Engineer: The target is the acyl-CoA thioester hydrolase YbgC from Acetobacteraceae: MEHKIDFRIYYEDTDAGGVVYHARYLALAERARTEAIRAQGQAASDLLADYGLAFVVRHAAMDYRAPLRLDDIVCVTTRMTELGAASCRLVQDFHRVGADEAGADCGTLDVRLACIRAGDGRAARFPPRWRDLLRALVA

The starting antibody Fv is: VH: QVQLVQSGAEVKKPGASVKVSCKASGYTFTKYNLHWVRQAPGQGLEWMGNIYPAAGSAKYAPRLQDRVTMTRDTSTSTVYMELSSLRSEDTAVYYCARFKIISKDNYWGQGTTVTVSS VL: DVVMTQSPLSLPVTLGQPASISCKSSQSLENDDVEAILHWFQQRPGQSPRRLIYKVSNRDSGVPDRFSGSGSGTDFTLKISRVEAEDVGVYYCMQGWYLPDTFGQGTRLEIK

Predicted starting complex, target first:
Amino acid sequence: MEHKIDFRIYYEDTDAGGVVYHARYLALAERARTEAIRAQGQAASDLLADYGLAFVVRHAAMDYRAPLRLDDIVCVTTRMTELGAASCRLVQDFHRVGADEAGADCGTLDVRLACIRAGDGRAARFPPRWRDLLRALVA
Amino acid sequence: QVQLVQSGAEVKKPGASVKVSCKASGYTFTKYNLHWVRQAPGQGLEWMGNIYPAAGSAKYAPRLQDRVTMTRDTSTSTVYMELSSLRSEDTAVYYCARFKIISKDNYWGQGTTVTVSS
Amino acid sequence: DVVMTQSPLSLPVTLGQPASISCKSSQSLENDDVEAILHWFQQRPGQSPRRLIYKVSNRDSGVPDRFSGSGSGTDFTLKISRVEAEDVGVYYCMQGWYLPDTFGQGTRLEIK
């Protein structure tokens, strides 16, 4: 199931040219992933607190197609495209709310996450409840 | 001083519904899951489900999921458990509880007796 | 659902003597990377339950050190080193590894 969340673009997101700085897309995407998980009944901190595990980003590929500017509202969609025992892959799309079709598609992030043990950084399998949670995001 | 205070006892007829409330105080209501556990007379504990108040998302025991609904009101820090299509075997004490996998603290409501009789 | 089987179901004990309660699960409650999610609850007569032990061996606040938990995989044990009168009640194990949470059927501890 695809998750959607809107963000308003603030000054902190923009560069000297008045558009969203390219690295900020990764930050907005992370917030979108955090809220997608929350919608399934888990706080972002629960994986660490309950199991001693954490997500890390292993790979991120961002395609930038149209700019976002101060006060724009961007809808970030999140869907899971692959779910393994200790890793997952998500696609997140950035769409400007209220735009005509020509400027609406702002970009796409393809991100791969790994589950690790917080104490030593070694790969770890998702606990069953977390695999079930992540499976709910599979498109 | 974390407290979970439940609504009072209920007497219902078969086929009716019951809605039990659990008012939380003394902590950040939206931060913790609340569990519902029931206990029929002379019987053991049965987990019914839990709710995460921040999202209002609930998980239910499969054998009850067609009849149970858990909701919350964040403005009053209250969780509700509604059980429909009541049967005599639903006669039980219903508890709300807050416990975490790694916390040294756990809190239970005082229990709500629901009696289903004709 | 994971089935939790306790033994014994009835446990008469002489004051001051040790008590031991077994809990077996139908499936492992852990993996190589994560500790077992197995809890123990106590219900004294006429009271709400309370958790004594979380994650196999960790005592909750206010729980006397005469209570201890152990085990791994599918086999878990709650021990009381010296039973006191206040320990009368029913003890339940509960697993939180798989959804739904499931309880054992309970062990009634009584003083002989």

Where do they meet?

Analyst: The heavy-chain loops sit against R38 to G41, A49 and D50. The light chain covers Y51, L53, P127 and P128 and forms salt bridges with R117 and R129. Unprefixed residues are the target's, H: and L: mark the antibody chains, and numbering runs sequentially along each. All structures and binding effects here are computed, and only experiments could confirm them.

Engineer: What does H:A54D + H:K100R do?

Analyst: The pair is expected to help and becomes the reference, the design that later mutations build on and are compared with. Neither original residue has a steady target contact. Now H:D54 in CDR-H2 forms a salt bridge with R38, and H:R100 in CDR-H3 pairs with D46 and D50, although L:W97 loses its packing against Y51. Both new charges complement the target, so neither gets sole credit.

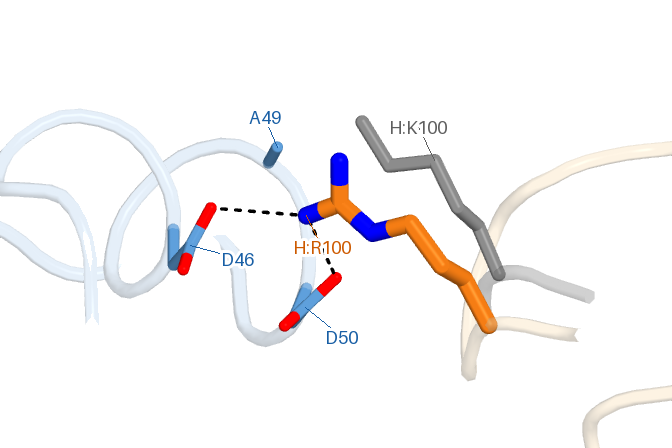
H:K100R is shown with the old side chain gray, the new one orange, and target residues D46, A49 and D50 blue. In every panel, a dashed line is a polar contact in that particular model; the text follows the consensus of the predictions, so the two can differ.

Engineer: And H:S57A, in CDR-H2?

Analyst: Predicted affinity increases, and the mutation is carried forward. Serine hydrogen-bonds to the G41 backbone, whereas alanine only grazes A39, Q40 and G41. The contacts do not explain the gain.

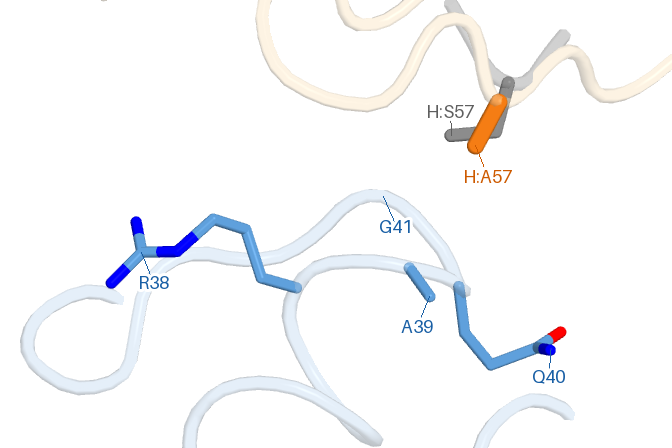
H:S57A is shown beside R38, A39, Q40 and G41.

Engineer: What about H:Y52F in the same loop?

Analyst: The prediction is essentially unchanged, so the reference stays. Tyrosine hydrogen-bonds to R38 and rests against G41; phenylalanine lacks the hydroxyl and lies against G41 and Q42. That hydrogen bond appears dispensable.

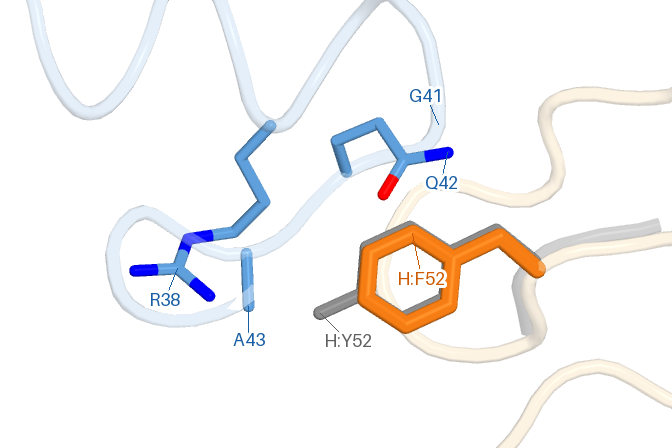
H:Y52F is shown with R38, G41, Q42 and A43.

Engineer: How does L:G96A fare?

Analyst: It is predicted to be neutral and is not kept. Both residues at this CDR-L3 position hydrogen-bond to R129 through the backbone, which an added methyl group leaves available. Elsewhere, H:I102 loses contact with D50.

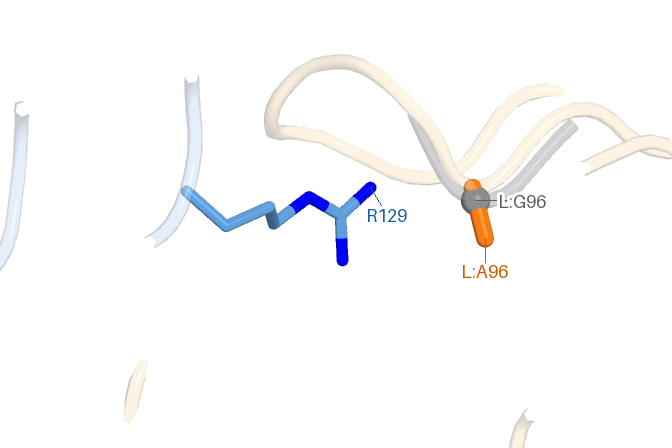
L:G96A is shown next to R129.

Engineer: What happens with L:D33W?

Analyst: A large predicted loss, so aspartate stays. In CDR-L1 it packs against R117 and A124 and forms a salt bridge with R117. Tryptophan also reaches L53 and R125, and L:L99 gains contact with R129, but the bridge is gone. Extra packing apparently cannot replace a negative charge among these arginines.

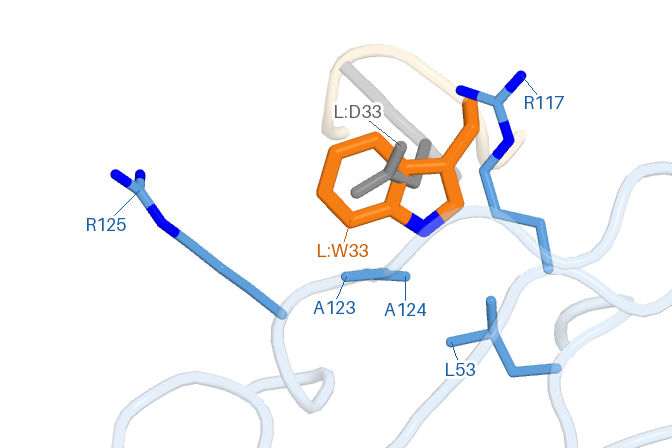
L:D33W is shown among L53, R117, A124 and R125.

Engineer: And L:I37M, further along that loop?

Analyst: Predicted affinity holds steady, and isoleucine remains. Either hydrophobic side chain lies against Y51, suggesting some freedom of shape here. The contact between H:I102 and D50 drops out without evident cost.

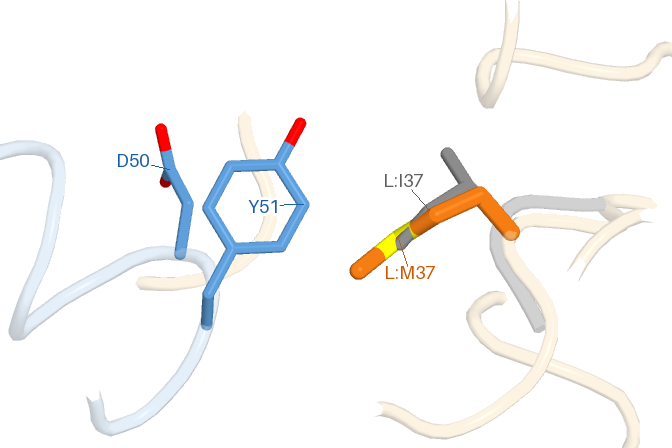
L:I37M is shown with D50 and Y51.

Engineer: What comes of H:D54Y + L:N31D?

Analyst: The modelled interface deteriorates, and neither is kept. In the current reference H:D54 only brushes R38, so its earlier salt bridge looks unsteady; tyrosine packs there but removes a complementary charge. Position L:31 in CDR-L1 skims R125 either way. These contacts do not settle which mutation is responsible.

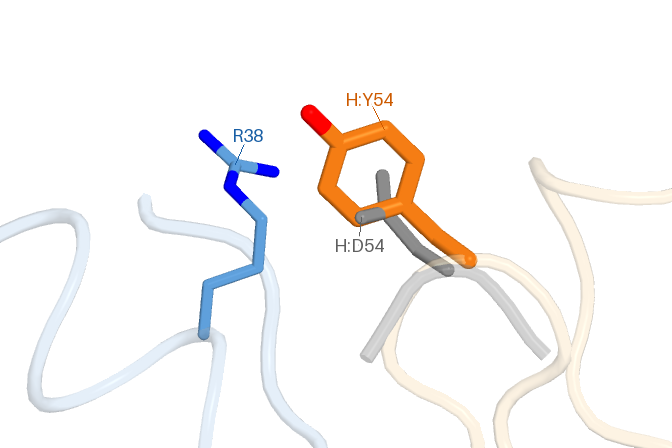
H:D54Y is shown beside R38.

Engineer: What about L:W97G?

Analyst: It is expected to reduce affinity sharply and is set aside. The CDR-L3 tryptophan covers P127 and P128, while glycine hardly reaches P128 and R129. Other contacts shift, including a new salt bridge from L:D33 to R125, without making up the difference. Aromatic rings pack well against proline, so losing that surface is a likely cause, and glycine may also loosen the loop.

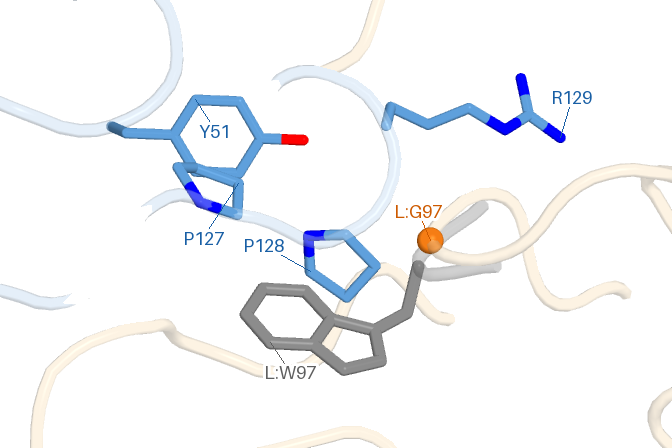
L:W97G is shown with Y51, P127, P128 and R129.

Engineer: How does H:I102N compare?

Analyst: The modelled interface improves, making this variant the reference. Isoleucine in CDR-H3 rests on A49 and D50. Asparagine keeps the D50 contact and hydrogen-bonds to the A49 backbone. An amide probably suits this polar spot better than a hydrocarbon does.

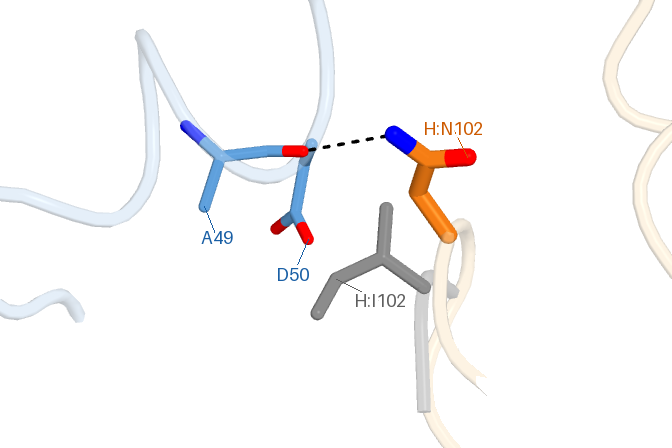
H:I102N is shown against A49 and D50.

Engineer: And H:Y52F + L:W97F?

Analyst: No clear change is predicted, so the reference stands. The H:52 ring keeps G41 and Q42 and trades R38 for A43. L:F97 retains P128, while L:V34 picks up P127. L:D33 loses its R117 contacts, salt bridge included, and L:I37 leaves Y51. A smaller aromatic seems tolerable in this pairing. The result also suggests that the L:D33W penalty involves more than one lost bridge, perhaps bulk or overall charge.

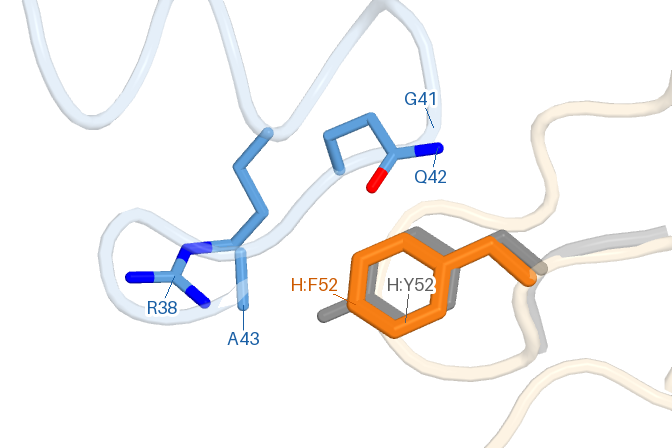
H:Y52F is shown near R38, G41, Q42 and A43.

Engineer: What about H:Y52F + L:G96N?

Analyst: Predicted affinity stays level, and neither is adopted. Phenylalanine again exchanges R38 for A43, L:N96 preserves the backbone hydrogen bond to R129, and L:W97 regains Y51. That backbone bond evidently does not require glycine.

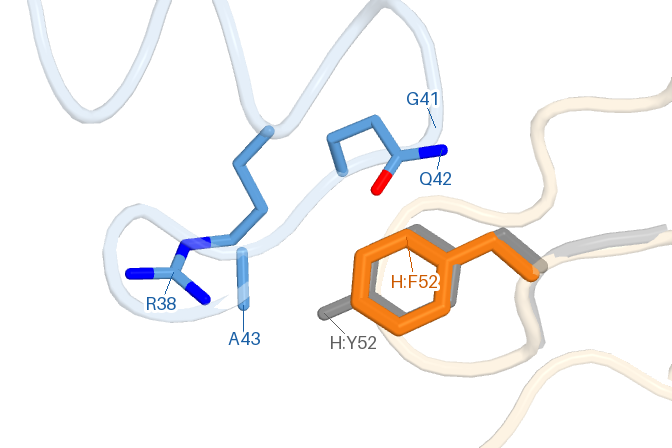
H:Y52F is shown alongside R38 and G41 to A43.

Engineer: What does L:K55R do in CDR-L2?

Analyst: It makes little predicted difference, so lysine stays. Both positive side chains sit at the fringe of D50, and neither forms a salt bridge with it.

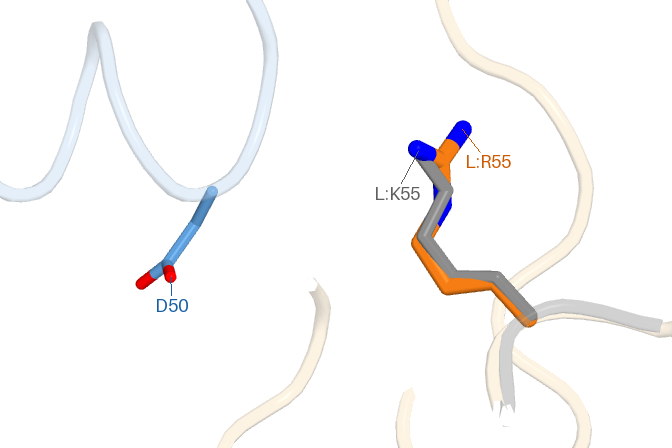
L:K55R is shown with D50.

Engineer: How about H:R100N + L:Y98V?

Analyst: This variant is expected to hurt and is dropped. Asparagine gives up the salt bridges to D46 and D50, and H:N102 also loses D50. Valine preserves the tyrosine's P128 packing and backbone hydrogen bond to R129, while L:L99 gains contact with R129. The missing arginine is the likelier cause, though the mutations are not tested separately.

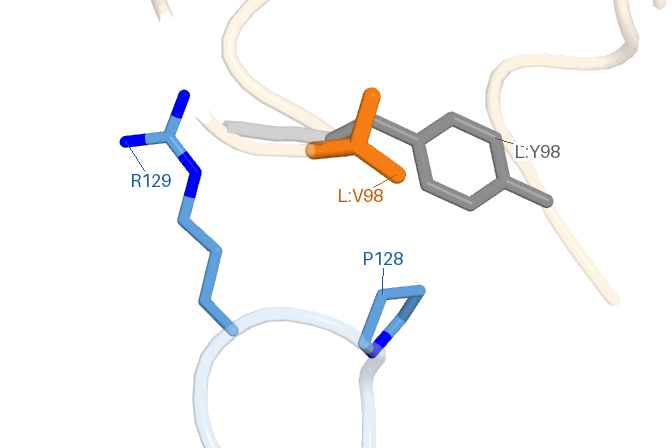
L:Y98V is shown beside P128 and R129.

Engineer: And L:D32E?

Analyst: The modelled interface is about as good as before, and the reference is retained. Neither acid makes steady target contact from this CDR-L1 position, so the added length probably has nothing to act on.

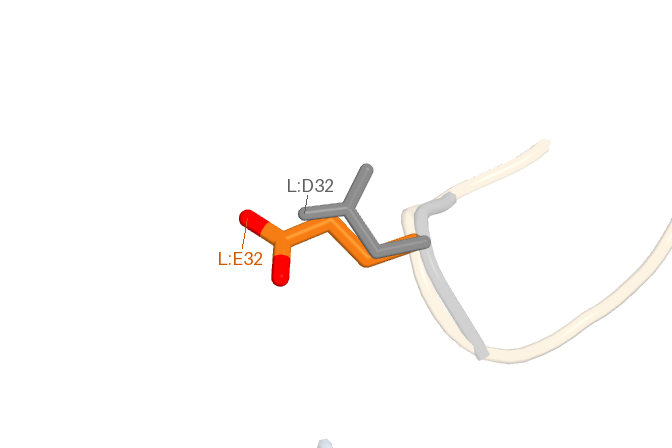
L:D32E is shown with no target residue close enough to draw.

Engineer: What happens with H:I101R?

Analyst: Predicted affinity decreases, so CDR-H3 keeps its isoleucine. Both residues pack against D50 and Y51, and arginine adds a hydrogen bond to Y51. However, it brings positive charge close to R129, and the L:G96 backbone bond to R129 disappears. Repulsion plausibly outweighs the new bond and the extra packing by L:W97 and L:L99.

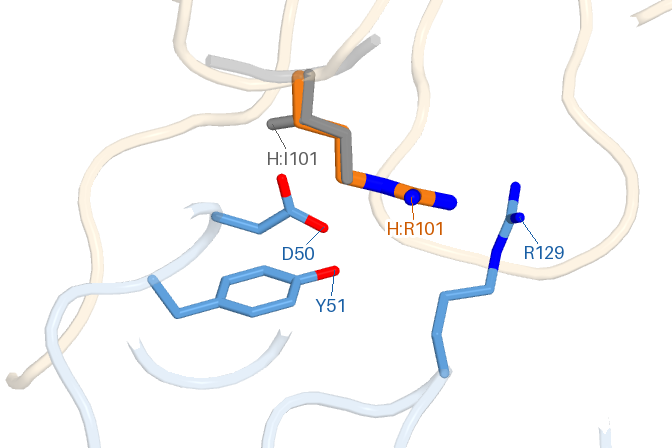
H:I101R is shown with D50, Y51 and R129.

Engineer: What about L:D101W?

Analyst: The modelled interface deteriorates severely, and the mutation is not kept. The CDR-L3 aspartate forms a salt bridge with R129, whereas tryptophan merely lies against it. The backbone bonds from L:G96 and L:Y98 to R129 vanish too, as does the H:K59 bond to the Q40 backbone. Aspartate may hold R129 in place for its other partners.

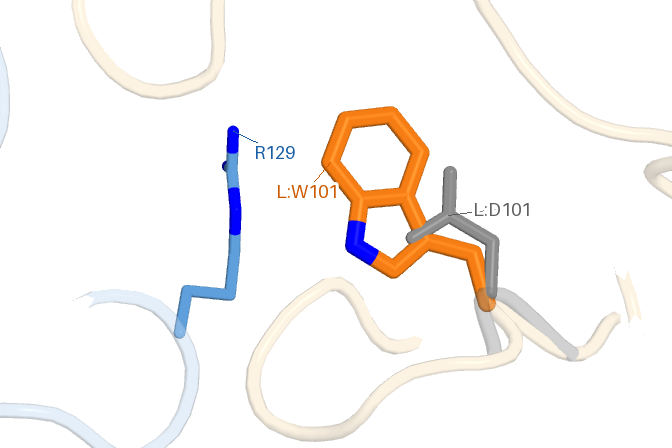
L:D101W is shown next to R129.

Engineer: Which design comes out best overall?

Analyst: The one carrying H:A54D + H:S57A + H:K100R + H:I102N, a large predicted gain over the start with a confidently modelled interface: VH: QVQLVQSGAEVKKPGASVKVSCKASGYTFTKYNLHWVRQAPGQGLEWMGNIYPDAGAAKYAPRLQDRVTMTRDTSTSTVYMELSSLRSEDTAVYYCARFRINSKDNYWGQGTTVTVSS VL: DVVMTQSPLSLPVTLGQPASISCKSSQSLENDDVEAILHWFQQRPGQSPRRLIYKVSNRDSGVPDRFSGSGSGTDFTLKISRVEAEDVGVYYCMQGWYLPDTFGQGTRLEIK

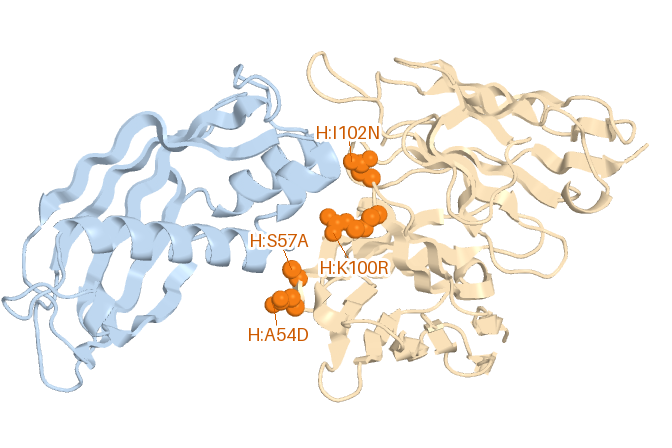
The whole final complex is shown with the target pale blue, the binder pale orange, and side chains that differ from the start as orange spheres.

Engineer: So what does this target want from a binder?

Analyst: The predictions favor matched charges: aspartate at L:101 for R129, aspartate at L:33 near R117 and R125, and arginine at H:100 for D46 and D50. The support for that arginine, as for aspartate at H:54, comes only from paired mutations.

They also favor an aromatic ring at L:97 over the prolines, hydrophobic side chains at H:101 and L:37 against Y51, an amide at H:102 for the A49 backbone, and alanine over serine at H:57. H:52 accepts tyrosine or phenylalanine, while L:96 and L:98 hold R129 through their backbones. They argue against replacing L:D33 or L:D101 with a bulky aromatic, stripping the ring from L:97, or placing positive charge beside R129.